Student: The target is tubulin-specific chaperone A from Pezizales: MPPPSALDIRTSSVVRLIKEESSYHKELASAKKSLEKMLAGEEPDEYELRQQRKVVEETKAMIPEVRTRLQTALEALKFQLELQKSPESEPAQCKEKAQKAIDDAQKLLGEALE

The starting minibinder is: SLLERLLRSFGVDDPEVIAEIKANYLFPDIVEKVLDRFLRKKKGLTPARARSLVNKILDAIVANREYFQ

The predicted pose of the binder on its target:
């Protein structure tokens, strides 16, 4: 298996961070629903409530953290892509993947946090 | 080794986990699963904290793979 290029490494990092933020949004929604059920239902154990609130709080805190990491990774990817503008520097498919990751990251970072 | 030192710097100090990652560091999906299981089950991290640390470790492994034997 050939080693990944610098462009592939930068692209991969951005793609992973996009997936990571998406996962936090899904997990936060799920964790909030679980907490809501505990509060509305039968007598929940106080320890279980405290643990569920911790899950909600920590998941919520990860979103701004991952967006900061994504912004840094996005800037590095954009810089790497500019270094490789020549058609001979990288396969066109690699450049297309990099541009898609840039577009996806910019779209995600343009969304407001709630 | 450099990979072992890197893993220990992130708190991954279980010899079996280190050995498994050393055997599979070129396969990110395998490394991700091994680390997530370890961090959640052995270190008791919440899913979000485990995910964050796994991805930081993967980035470090990918960035330094040229130096691993």
């Amino acid at each position: 298996m050939p080693p990944p290029s610098a462009l592939d490494i930068r692209t991969s990092s951005v793609v992973r961070l996009i997936k990571e933020e998406s996962s936090y949004h899904k997990e936060l929604a799920s964790a909030k629903k679980s907490l809501e059920k505990m509060l509305a239902g039968e007598e929940p154990d106080e320890y279980e409530l405290r643990q569920q609130r911790k899950v909600v709080e920590e998941t919520k805190a990860m979103i701004p953290e991952v967006r900061t990491r994504l912004q840094t990774a996005l800037e590095a990817l954009k810089f790497q892509l500019e270094l490789q503008k020549s058609p001979e520097s990288e396969p066109a498919q690699c450049k297309e993947k990099a541009q898609k990751a840039i577009d996806d990251a910019q779209k995600l970072l343009g969304e407001a946090l709630e | 080794s450099l990979l072992e030192r890197l893993l220990r710097s992130f708190g991954v100090d279980d010899p079996e986990v280190i050995a498994e990652i050393k055997a599979n560091y070129l396969f990110p999906d395998i490394v991700e699963k091994v680390l997530d299981r370890f961090l959640r089950k052995k270190k008791g991290l919440t899913p979000a904290r485990a995910r964050s640390l796994v991805n930081k470790i993967l980035d470090a492994i990918v960035a330094n793979r040229e130096y691993f034997q």

Where do they meet?

Tutor: Mainly along the binder's fourth helix, which faces a helical target surface including acidic E20, E27 and E58, basic R16 and R69, and I9 and Y24. All structures and binding effects here are computed predictions, not measurements.

Student: First trial, R51Y with N55D: gain, loss, or wash?

Tutor: A predicted wash. Y51 loses the salt bridge to target E27. D55 trades a hydrogen bond to target E20 for bridges to R16 and R69, though it sits near E20's like charge. The pose shifts, and these changes may cancel. The starting design remains the current lead.

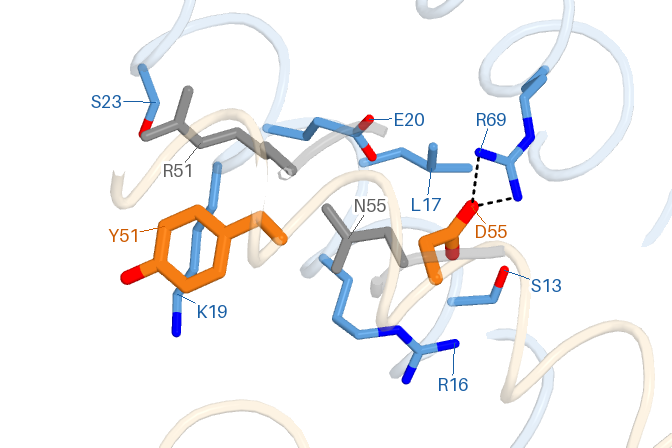
R51Y and N55D near target R16, E20, S23 and R69, with old side chains gray, new ones orange and target residues blue. In every panel, a dashed line is a polar contact in that particular model; the description keeps to bonds found in a majority of the models.

Student: Do R49E and D59A improve or spoil binding?

Tutor: They spoil predicted binding badly, leaving no reliable pose. D59 bridges target R16 and R69, which alanine cannot do, and E49 would put an acid beside target E58. Either could be responsible.

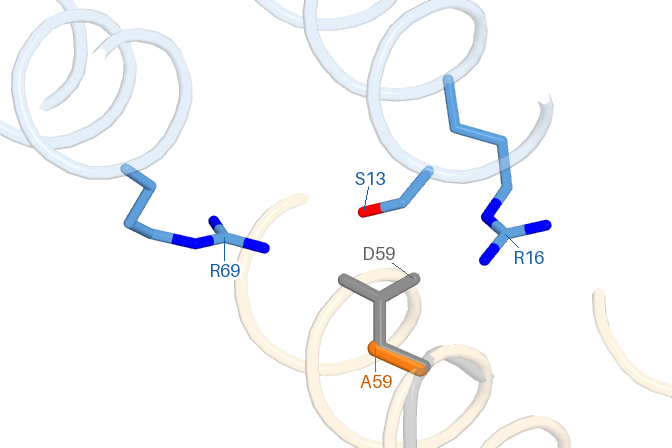
D59A laid onto the lead's pose, near target S13, R16 and R69.

Student: Classify S52N with L58E: enhancing, neutral, or detrimental?

Tutor: Detrimental in the model, with an uncertain pose. In the lead, S52 has a backbone hydrogen bond with target Y24, and L58 grazes R16. Those contacts don't explain the loss.

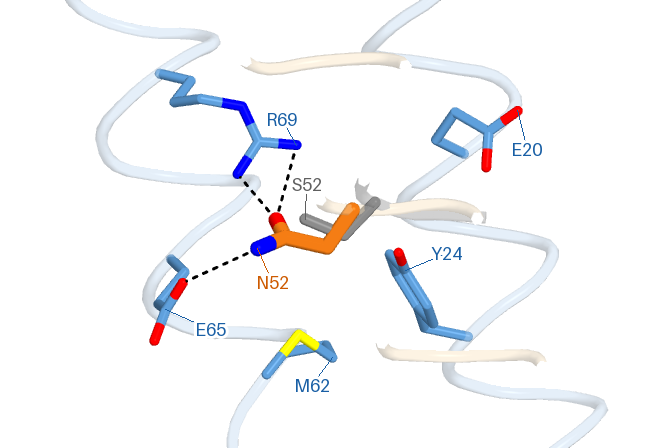
S52N near target Y24, M62 and E65.

Student: Is K56P with R65A a neutral change?

Tutor: No, it is predicted to be very detrimental, and no dependable pose emerges. The swaps remove the lysine bridging target E65 and the arginine resting on P4. A mid-helix proline may also distort the binding helix.

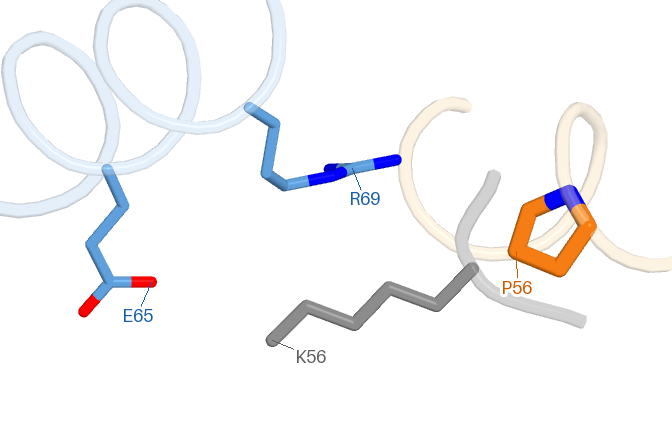
K56P near target E65 and R69.

Student: A48L with D59N: gain, loss, or wash?

Tutor: A large predicted loss, without a trustworthy pose. A48 nestles against target Y24 and T59, where leucine may be too bulky. N59 lacks the charge that pairs with the target's arginines.

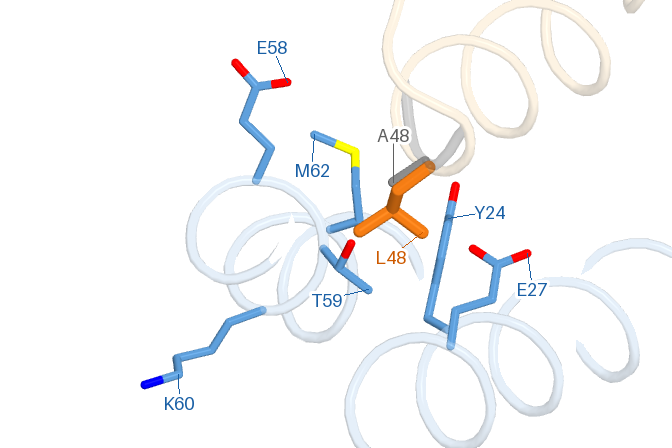
A48L laid onto the lead's pose, near target Y24, T59 and M62.

Student: Do A48R and L58F help or hurt?

Tutor: They hurt predicted binding greatly, and the pose is unresolved. Crowding at position 48 is again plausible, but phenylalanine also adds bulk near target R16.

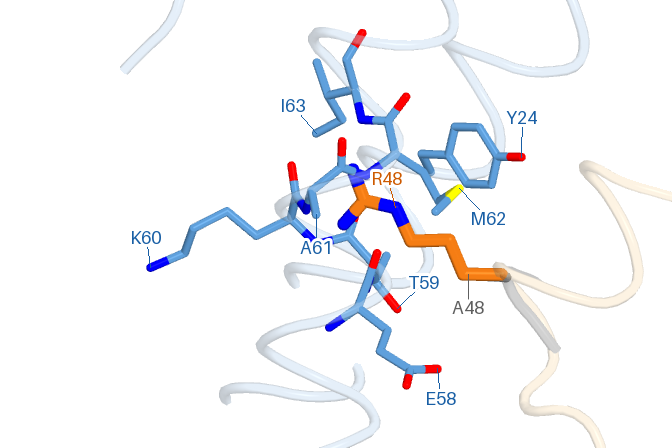
A48R laid onto the lead's pose, near target Y24, T59 and M62.

Student: How would you classify K56R with V62P?

Tutor: About neutral in the model, so the lead stays. R56 keeps touching target R69 but loses the E65 bridge, while P62 still meets I9. Binder D59 exchanges its R69 bridge for a hydrogen bond to S13.

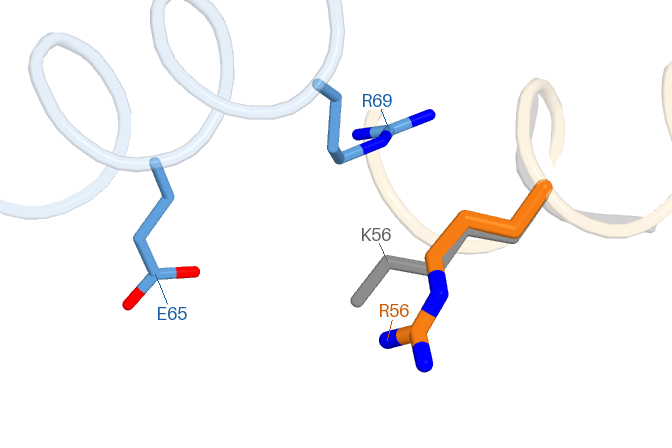
K56R near target E65 and R69.

Student: Is R51K with R65K neutral?

Tutor: No, predicted binding worsens and the pose becomes doubtful. R51 lies across target E20, S23 and Y24 and bridges E27, while R65 touches P4. Lysine keeps the charge, so arginine's reach or flat tip may matter.

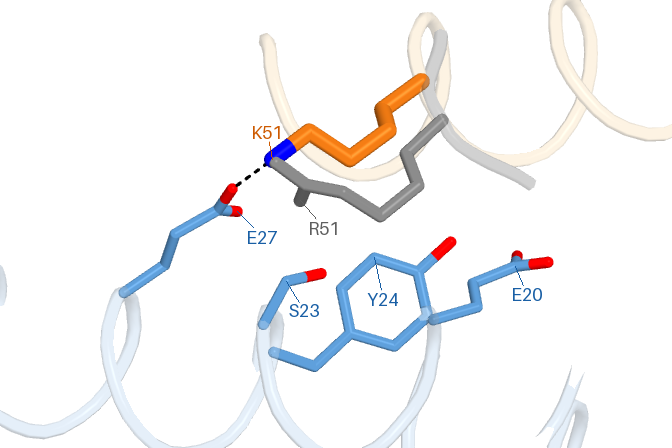
R51K near target E20, S23, Y24 and E27.

Student: K43P with V54K: gain, loss, or wash?

Tutor: A large predicted gain, and both carry forward into the current lead. Binder V54 has no steady contact, whereas lysine there bridges target E20. Binder L26 and F27 also settle against the target's N-terminal prolines. Position 43 has no steady contact either way, though proline might stiffen its loop, so the credit cannot be divided.

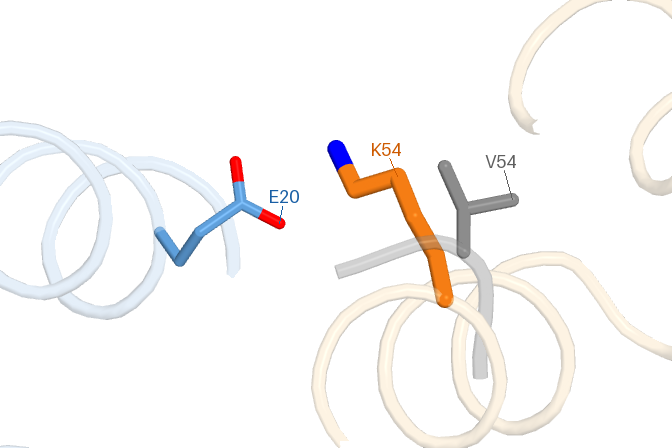
V54K near target E20.

Student: Do L26Q and K54R improve or spoil that?

Tutor: They spoil predicted binding badly. Q26 still touches target P3. R54 keeps the E20 bridge but approaches positively charged target R16, a possible repulsion. Binder R51 loses its own E20 bridge, and A48 its contacts with Y24 and T59.

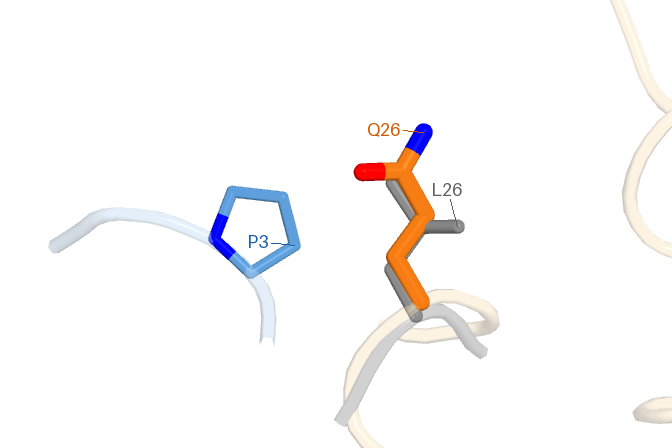
L26Q near target P3.

Student: Classify F27Y with R51M.

Tutor: Detrimental, as modelled. Y27 gains a hydrogen bond to target M1's backbone but leaves P4. Uncharged M51 still lies against the target, yet gives up the bridges to E20 and E27, which may contribute.

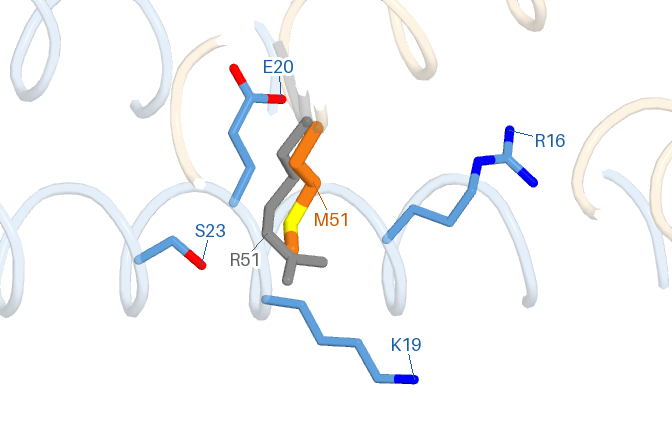
R51M near target K19, E20 and S23, with the old binder laid onto the new pose.

Student: Is L6M with A50K neutral?

Tutor: No, it is predicted to be beneficial, and both join the current lead. Neither position steadily touches the target before or after, so contacts don't explain the gain.

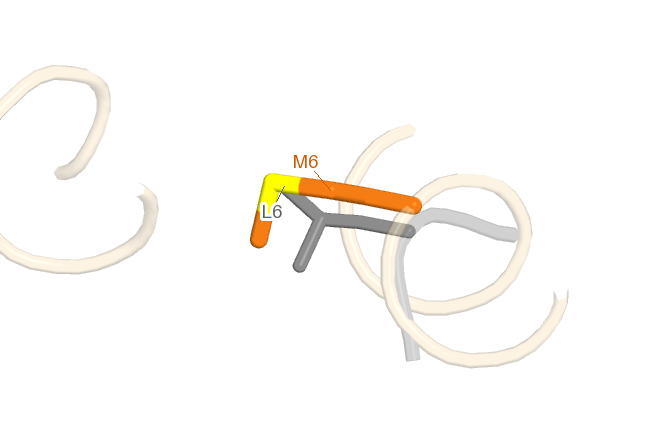
L6M, with no target residue close enough to draw.

Student: L26F with R51S: gain, loss, or wash?

Tutor: A large computed loss. F26 only brushes target P3, where leucine sits snugly. Short S51 scarcely reaches E20 and Y24 and forms no salt bridges. Both seem to loosen the fit.

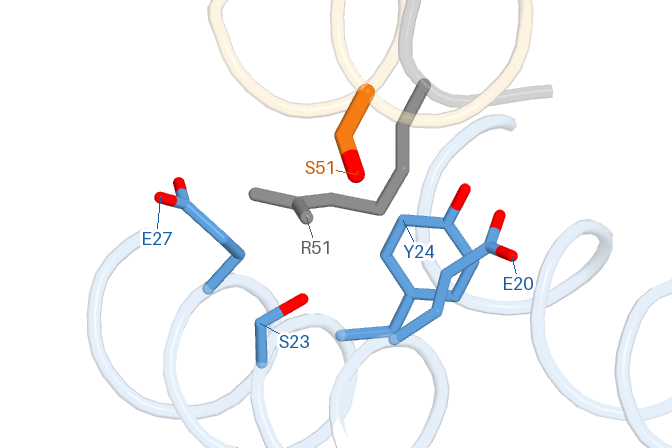
R51S near target E20, S23, Y24 and E27.

Student: Do N55M and V62Q help or hurt?

Tutor: They hurt predicted binding severely, with no convincing pose. N55 hydrogen-bonds to target R16 and E20, a role methionine cannot fill. Glutamine puts a polar group where valine meets hydrophobic target I9.

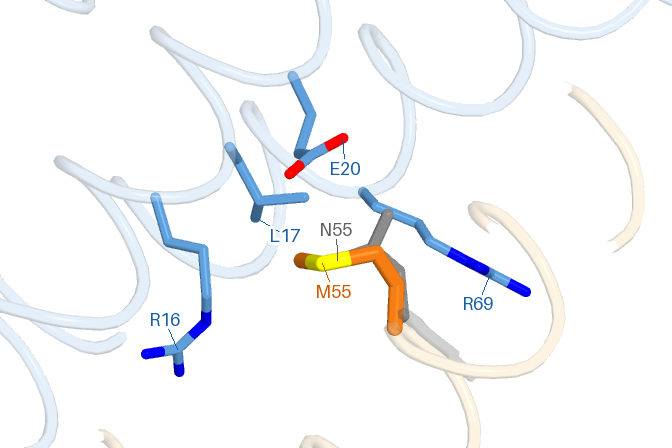
N55M near target R16, L17, E20 and R69.

Student: Where does K56Y with R65M fall?

Tutor: On the detrimental side, by prediction. Y56 still touches target R69 and M65 still touches I9, without arginine's like charge near R10. The contacts leave this loss unexplained.

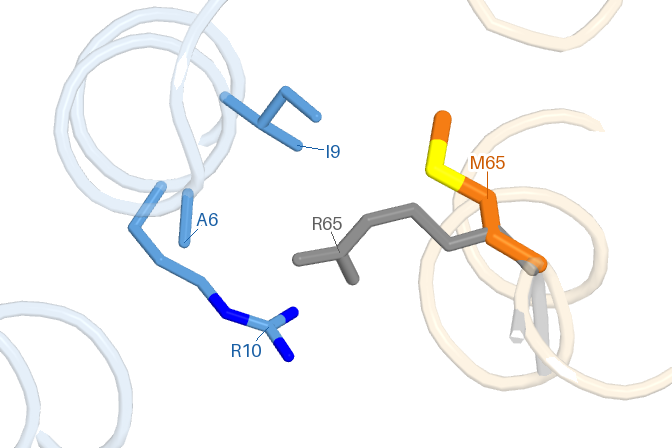
R65M near target A6, I9 and R10.

Student: Is A48L with R51D neutral?

Tutor: No, modelled binding is far worse. L48 moves off target T59 toward S23 and E27. D51 loses steady contact, plausibly because a short acid suits neither E20 nor E27.

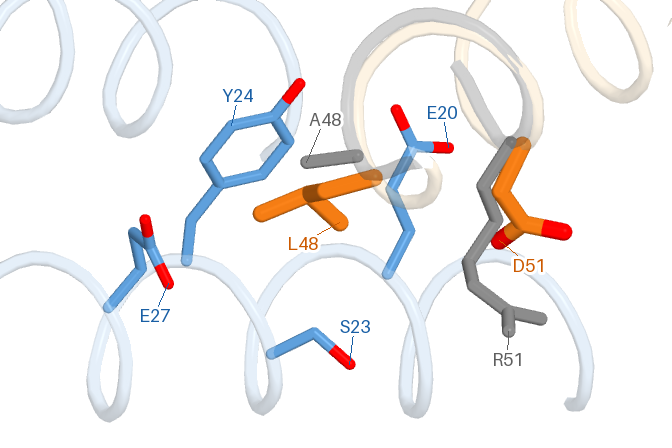
A48L and R51D near target E20, S23, Y24 and E27, with the old binder laid onto the new pose.

Student: T46N with N55R: gain, loss, or wash?

Tutor: A large predicted loss, with no reliable pose. Binder T46 hydrogen-bonds to target E58, and asparagine may fit differently. R55 would bring bulk and positive charge beside target R16 and R69.

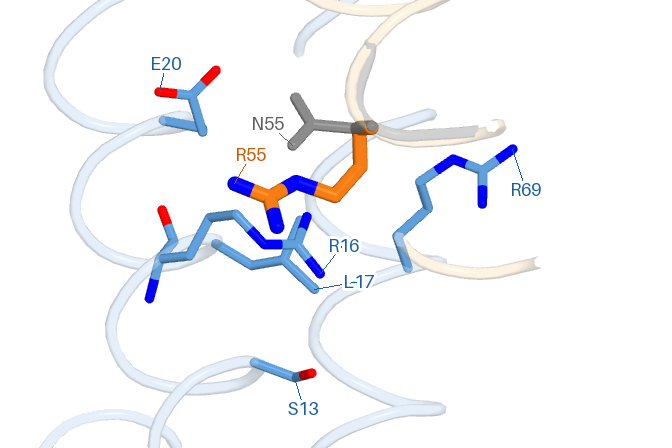
N55R laid onto the lead's pose, near target R16, E20 and R69.

Student: Do R51K and K56W improve or spoil binding?

Tutor: They spoil it greatly in the prediction. K51 keeps the bridge to target E27 and gains a hydrogen bond to S23, but loses the E20 bridge. W56 still touches R69, while binder F27 slips off P2 and P4. Neither swap can be singled out.

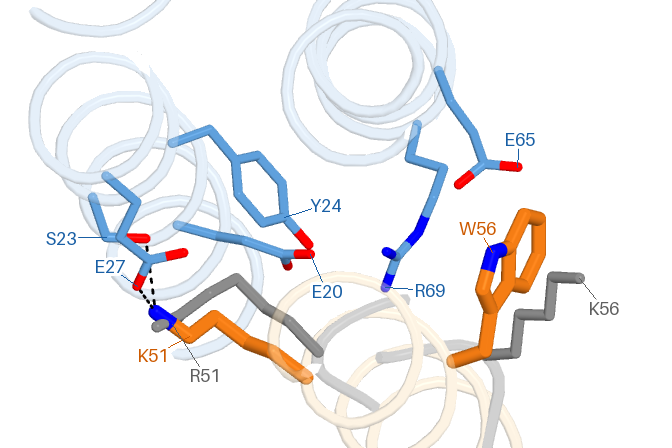
R51K and K56W near target E20, E27, E65 and R69.

Student: Which design is best overall?

Tutor: The one carrying L6M, K43P, A50K and V54K, predicted to bind far better than the start, with a confidently modelled interface: SLLERMLRSFGVDDPEVIAEIKANYLFPDIVEKVLDRFLRKKPGLTPARKRSLKNKILDAIVANREYFQ

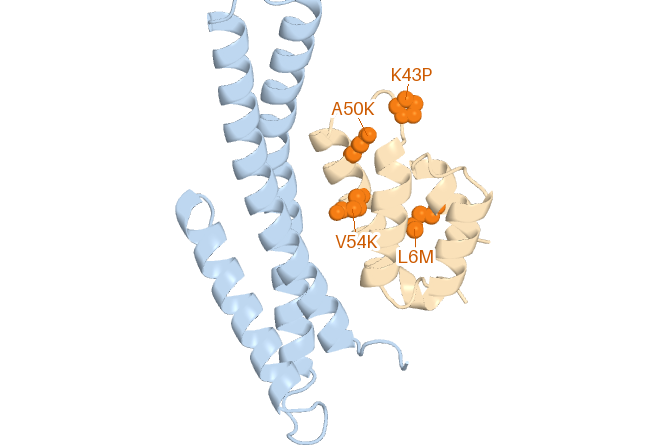
The final complex, target pale blue and binder pale orange, with side chains that differ from the start as orange spheres.

Student: So what does this target want?

Tutor: The predictions favor matched charges along the binder's fourth helix: R51 for target E20 and E27, K54 for E20, R49 for E58, and D59 for R16 and R69. Compact, polar N55 links target R16 and E20, while binder T46 and S52 hydrogen-bond to E58 and E65.

They also favor small A48 against target Y24 and T59, a compact nonpolar residue at 62 against I9, and binder L26 and F27 on the N-terminal prolines.

They disfavor enlarging binder position 48, removing the charge at 59, placing long side chains at 55 or aromatics at 56, and usually replacing R51, even with lysine. Since the swaps come in pairs, each single-position preference remains an inference.